# Tuning an antibody against a RelE/StbE toxin, one side chain at a time

The starting design is an antibody Fv that sits against the RelE/StbE replicon stabilization toxin through its three heavy chain CDR loops.

Target sequence: MRHSFEVSKSLEKEMEKLQKKNKRRFEALLSKMGEILDNPYHFKPLRHDMKGLRRVHIDKSFVLVFEIVEAENKVIFWDIAHHDDIYK

Starting heavy and light chains: VH: EVQLVESGGGLVQPGRSLRLSCTASGFFLALHAMSWVRQAPGKGLEWVAEISSKIEPPHTEYAESVKGRFTISRDDSKSIVYLQMNSLRTEDTALYYCTRIDEASYSPNEKLISYMDVWGKGTTVTVSS VL: DIQMTQSPSSVSASVGDRVTITCRASQSISSYLNWYQQKPGKAPKLLIYAASRLQSGVPSRFSGSGSGTDFTLTISSLQPEDFASYFCQQYYSGRKTFGGGTKVEME

Every structure and every effect described here is computed, not measured. Residues are numbered sequentially along each chain, without an antibody numbering scheme.

In CDR-H1, heavy F28 lies against the target's helical residues M15, E16, Q19 and F26, while heavy L31 meets target F5, V7 and M15. In CDR-H2, heavy I55 nestles into a hydrophobic patch formed by target F5, L30, M33 and L37. In CDR-H3, heavy S105 hydrogen bonds to target N73, which heavy P108 also touches.

Each candidate is compared with the parent sequence, meaning the best design up to that point.

## 1. Heavy I55L

Heavy I55L yields a binder predicted to grip the target less firmly than the parent sequence, so isoleucine stays. Isoleucine contacts target F5, L30, M33 and L37, whereas the leucine variant cannot be placed reliably. The two side chains are equal in size but branch at different carbons, which suggests that shape matters in this patch.

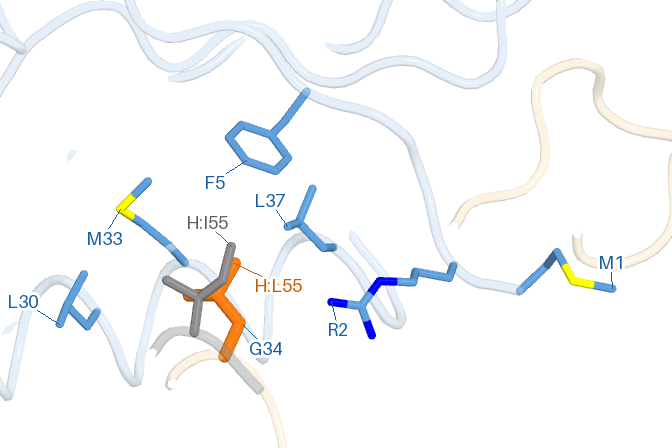
Heavy I55L, with the old side chain in gray, the new one in orange and target residues including F5, L30, M33 and L37 in blue. Throughout, dashed lines are the polar contacts of just the one model drawn; some don't hold up in repeat predictions, and the text doesn't count them.

## 2. Heavy I55Y

Heavy I55Y is expected to make the binder far less potent at binding than the parent sequence, and is discarded. Isoleucine's hydrophobic contacts give way to an uncertain binding arrangement. A bulky ring with a polar hydroxyl may be more than this patch can accommodate.

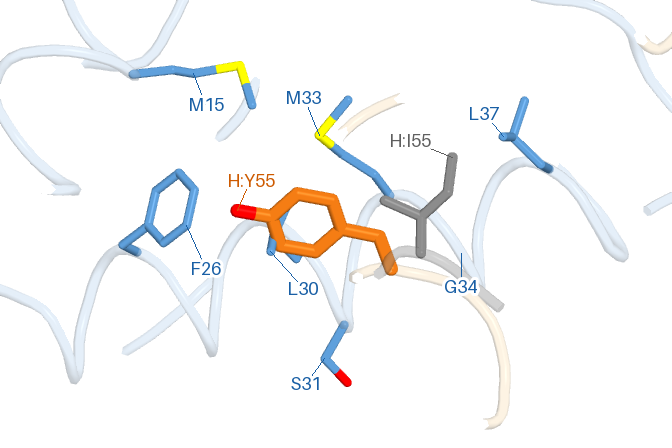
Heavy I55Y laid onto the earlier design's pose, near target F26, L30, M33 and L37.

## 3. Heavy L112F

The heavy L112F variant is one to drop, with far worse predicted binding. This CDR-H3 leucine only grazes target R2, H3 and S4, and with phenylalanine no dependable complex emerges. Such light contacts do not explain so large a loss, though the rigid ring might disturb the loop.

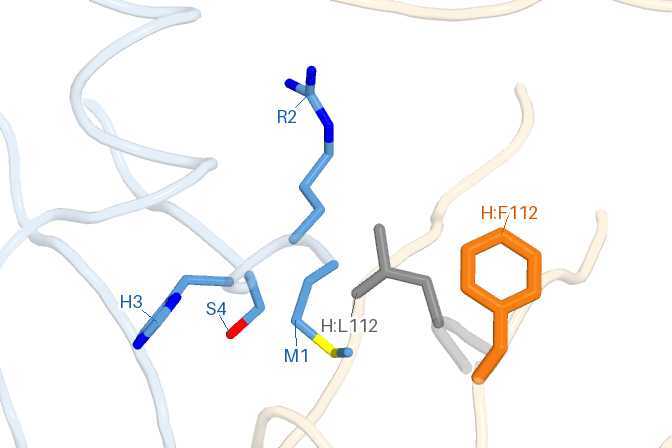
Heavy L112F beside target M1, R2, H3 and S4.

## 4. Heavy K54R

Heavy K54R gives a binder modelled to hold the target far more firmly, and it becomes the parent sequence. The CDR-H2 lysine merely brushes target L30. Arginine rests against that leucine and forms a salt bridge with target E27.

Both side chains are positive, so charge alone cannot be the reason. Arginine's longer reach and flat guanidinium group probably let it engage the acidic and hydrophobic residues of this helix together.

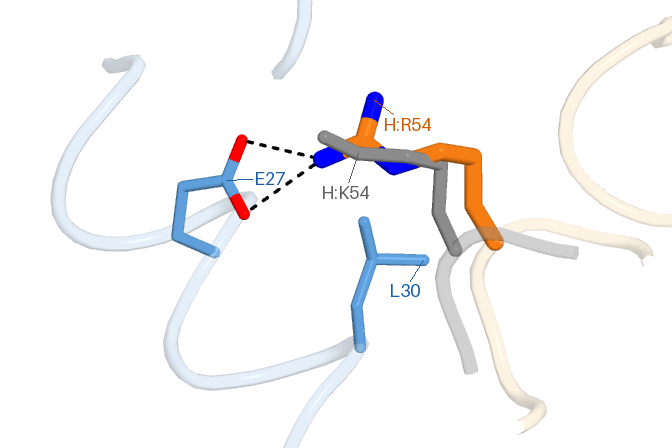
Heavy K54R with target E27 and L30.

## 5. Heavy Y106D

Heavy Y106D leaves predicted binding potency about level with the parent sequence, and is not carried forward. The CDR-H3 tyrosine skims target A71, E72 and N73, while aspartate keeps only a faint touch on N73. In this setting, those glancing contacts appear to count for little.

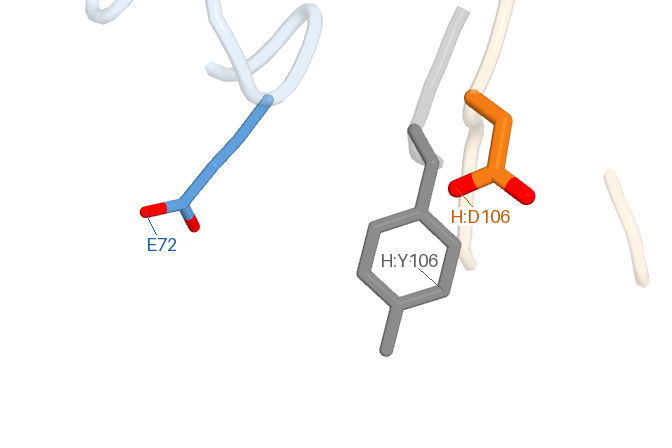
Heavy Y106D near target E72.

## 6. Heavy E56D

The heavy E56D variant brings no gain and no loss in computed binding, so glutamate stays. Both residues lie against target R2 from CDR-H2, and the shorter aspartate adds a salt bridge to it. Elsewhere, heavy D76 gains a backbone hydrogen bond to target Q19, while heavy F28 loses one to target E12. These changes may roughly cancel.

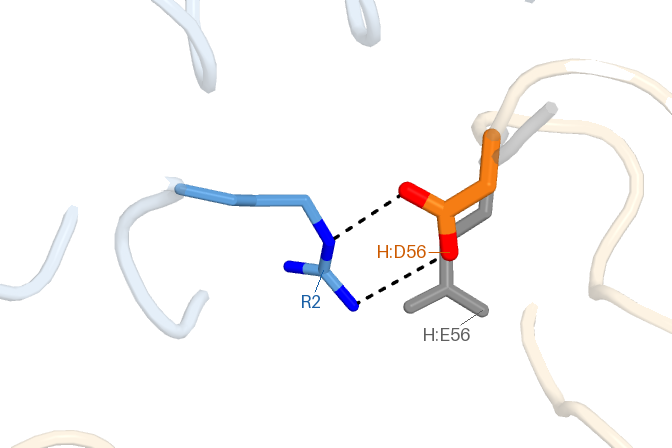
Heavy E56D with target R2.

## 7. Heavy S105Q

Heavy S105Q produces a far weaker predicted grip than the parent sequence has, and is set aside. Serine sits against target N73 and hydrogen bonds to it. Glutamine reaches toward target M1 and bonds to the backbone of target R2, with a backbone hydrogen bond to N73.

Heavy L31 picks up target M33, but heavy P108 leaves target N73 and heavy F28 loses its backbone bond to target E12. The longer side chain seems to win its new contacts by shifting the wider interface.

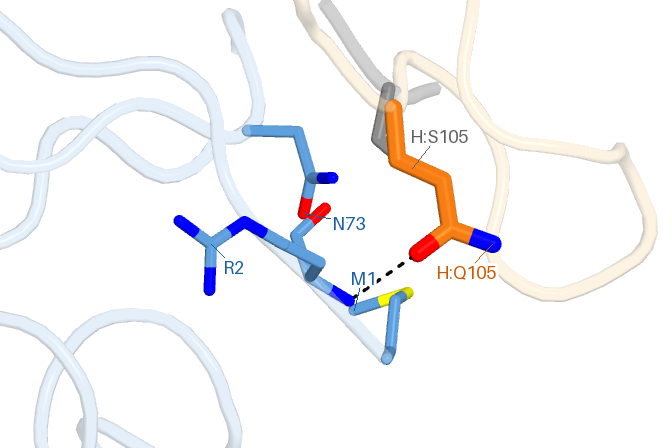
Heavy S105Q with target M1, R2 and N73, the old binder laid onto the new pose.

## 8. Heavy S105M

Heavy S105M is predicted to render the binder far less potent at binding, so serine remains. Methionine cannot reproduce serine's hydroxyl chemistry beside target N73, and the variant's position on the target is unresolved. Since a polar and a nonpolar replacement both fare badly, their shared length is a plausible culprit.

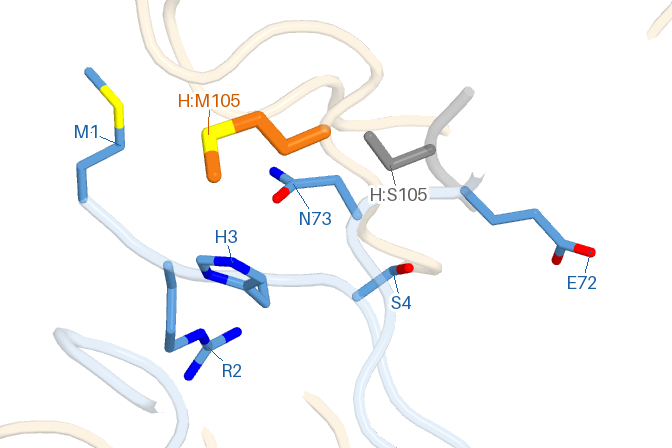
Heavy S105M among target M1, R2, H3, S4, E72 and N73.

## 9. Heavy I55V

The heavy I55V variant is a keeper: it is predicted to bind better, and joins heavy K54R in the parent sequence. Valine gives up target L30 but retains F5, M33 and L37, and its backbone hydrogen bonds to target R2. Heavy D76 also gains a backbone bond to target Q19.

Like isoleucine, and unlike leucine or tyrosine, valine branches right next to the backbone. The patch seems to favor that shape, and one carbon fewer may let the loop settle more comfortably.

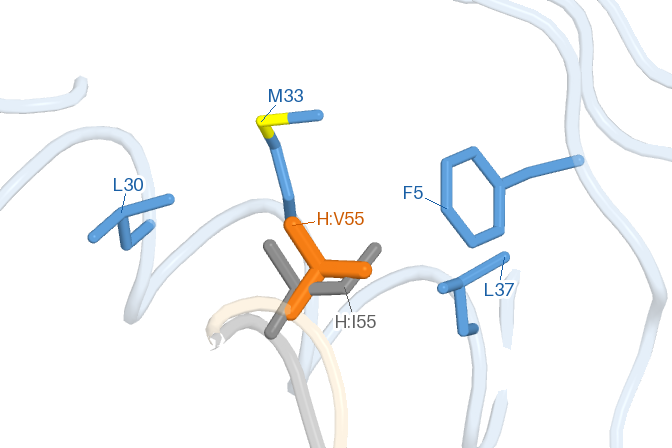
Heavy I55V with target F5, L30, M33 and L37.

## 10. Heavy S107L

Heavy S107L yields a binder expected to grip about as firmly as the parent sequence, which stays unchanged. Serine and leucine both make only passing contact with target N73, and neighboring heavy P108 loses its contact with that residue. The added hydrophobic bulk in CDR-H3 apparently finds little to bury itself against.

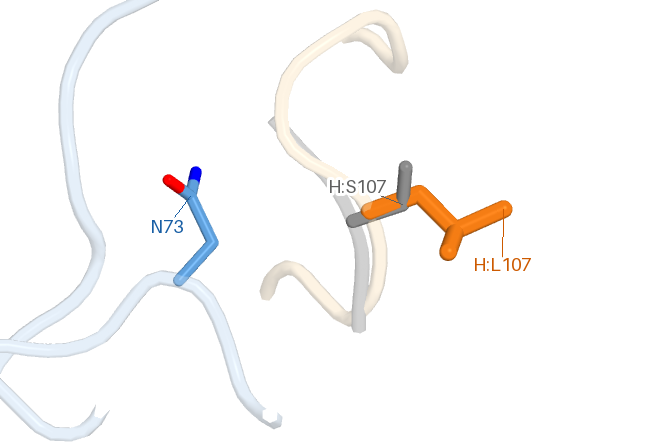
Heavy S107L near target N73.

## 11. Heavy E103Q

Heavy E103Q leaves the binder about equally potent in modelled binding, and is not adopted. The CDR-H3 glutamate has no consistent target partner in this parent sequence, and glutamine only just reaches target S4. That may be why removing the charge makes so little difference.

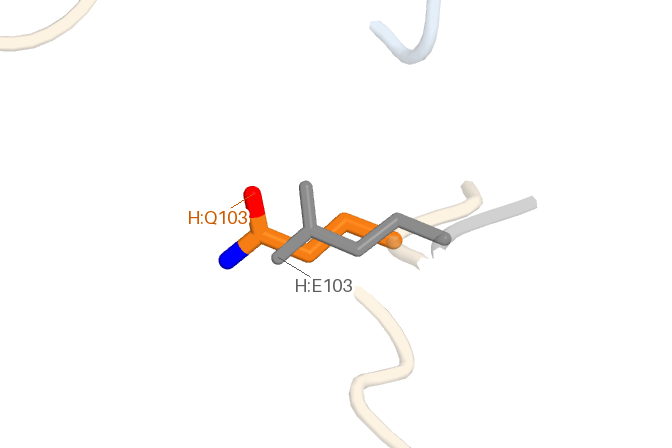
Heavy E103Q, with no target residue close enough to be drawn.

## 12. Heavy Y106D with K54R/I55V in place

The heavy Y106D variant is one to drop here, as computed binding is far worse. Tyrosine lightly touches target A71 and E72, while the aspartate variant finds no convincing placement. This mutation was neutral before heavy I55V arrived, so its effect may depend on the surrounding sequence. The contacts do not reveal why.

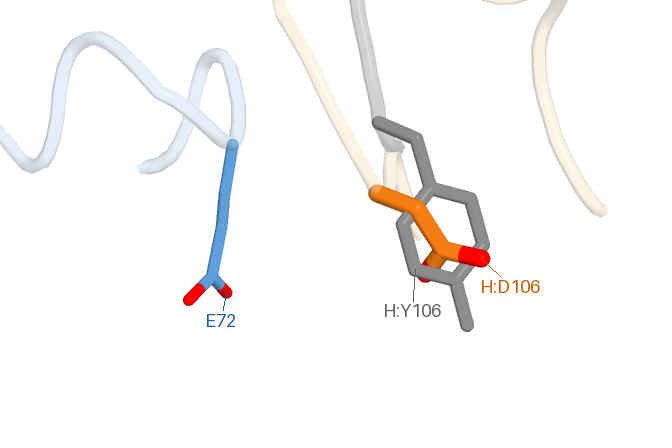
Heavy Y106D beside target E72.

## 13. Heavy S53N

Heavy S53N gives a firmer predicted grip and is carried into the parent sequence. Serine makes no lasting contact with the target, whereas asparagine lies against target F5, the strand residue that heavy V55 also meets. Heavy E56 gains a salt bridge with target R2, although the backbone bonds from heavy V55 to target R2 and from heavy D76 to target Q19 disappear.

A flat amide can sit well against an aromatic ring. That contact and the new salt bridge plausibly outweigh the lost bonds.

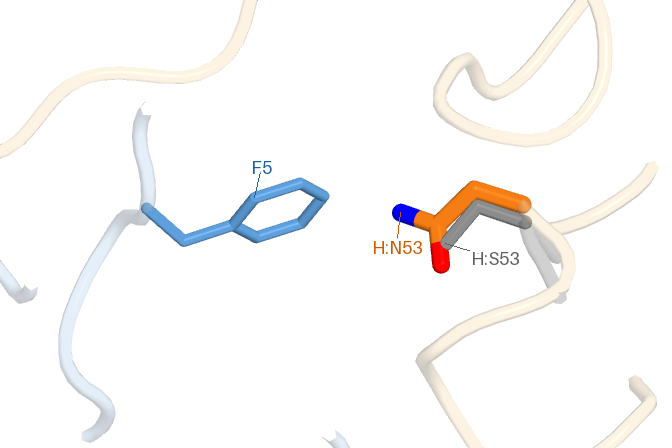
Heavy S53N with target F5.

## 14. Heavy Y106D with S53N/K54R/I55V in place

Heavy Y106D is expected to make binding far less potent than in the new parent sequence, so tyrosine stays. Its slight contacts with target A71 and E72 vanish, and aspartate gains no regular partner. Repulsion from target E72 or a change in loop shape could contribute, but neither readily explains why candidate 5 tolerates the same mutation.

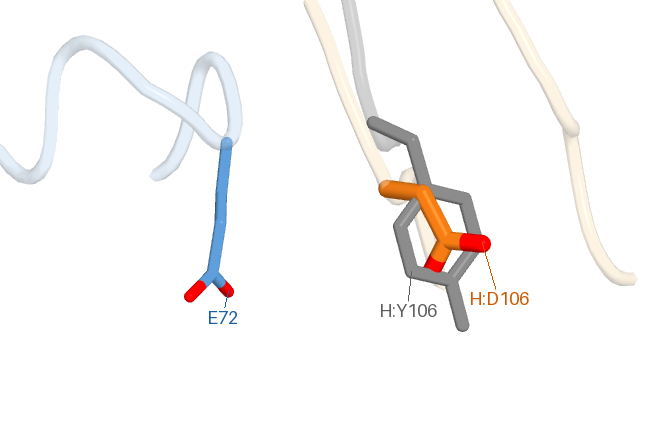
Heavy Y106D shown with target E72.

## 15. Heavy F28M

The heavy F28M variant is a draw in predicted binding, and phenylalanine is retained. The ring contacts target E12, M15, E16, Q19 and F26. Methionine keeps all but Q19 and preserves the backbone hydrogen bond to E12, while heavy D76 gains a backbone bond to target Q19. A flexible hydrophobic side chain seems able to cover this helical surface about as well as an aromatic one.

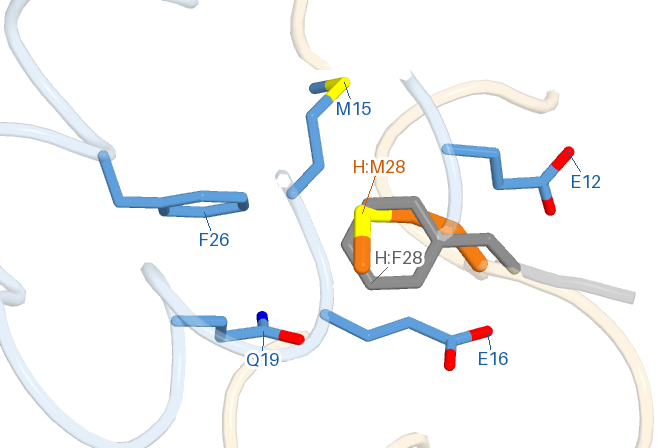
Heavy F28M with target E12, M15, E16, Q19 and F26.

## The final design

The best design carries heavy S53N/K54R/I55V, three adjacent mutations in CDR-H2, with the light chain unchanged. It is predicted to bind far better than the starting design, and its interface is modelled with confidence.

Final sequence: VH: EVQLVESGGGLVQPGRSLRLSCTASGFFLALHAMSWVRQAPGKGLEWVAEISNRVEPPHTEYAESVKGRFTISRDDSKSIVYLQMNSLRTEDTALYYCTRIDEASYSPNEKLISYMDVWGKGTTVTVSS VL: DIQMTQSPSSVSASVGDRVTITCRASQSISSYLNWYQQKPGKAPKLLIYAASRLQSGVPSRFSGSGSGTDFTLTISSLQPEDFASYFCQQYYSGRKTFGGGTKVEME

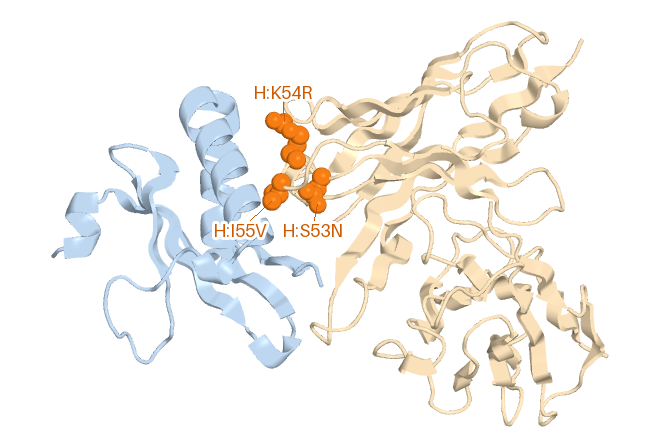
The whole final complex, with the target in pale blue, the binder in pale orange and the side chains that differ from the start as orange spheres.

## What this target wants from a binder

The predictions favor well-fitted hydrophobic contacts supported by salt bridges. Heavy position 55 does best with a small, beta-branched valine against target F5, M33 and L37. Beside it, the favored residues are asparagine at heavy 53, against target F5, and arginine at heavy 54, reaching target E27 and L30. Either acidic residue serves at heavy 56, facing target R2. Heavy E103 also pairs with target R2 in the final complex, although its charge appears dispensable in an earlier parent sequence.

In CDR-H1, heavy 28 accepts phenylalanine or methionine over target M15 and F26. Heavy L31, which is never varied, covers target F5, V7, E12 and M15.

In CDR-H3, the predictions favor a small serine at heavy 105, which ends up bonded to the backbone of target E72, along with tyrosine at heavy 106 and leucine at heavy 112. Sparse contact is no guarantee that a position is free to change. The substitutions to avoid, as computed here, are leucine or tyrosine at heavy 55, long side chains at heavy 105, phenylalanine at heavy 112, and aspartate at heavy 106 once heavy V55 is in place.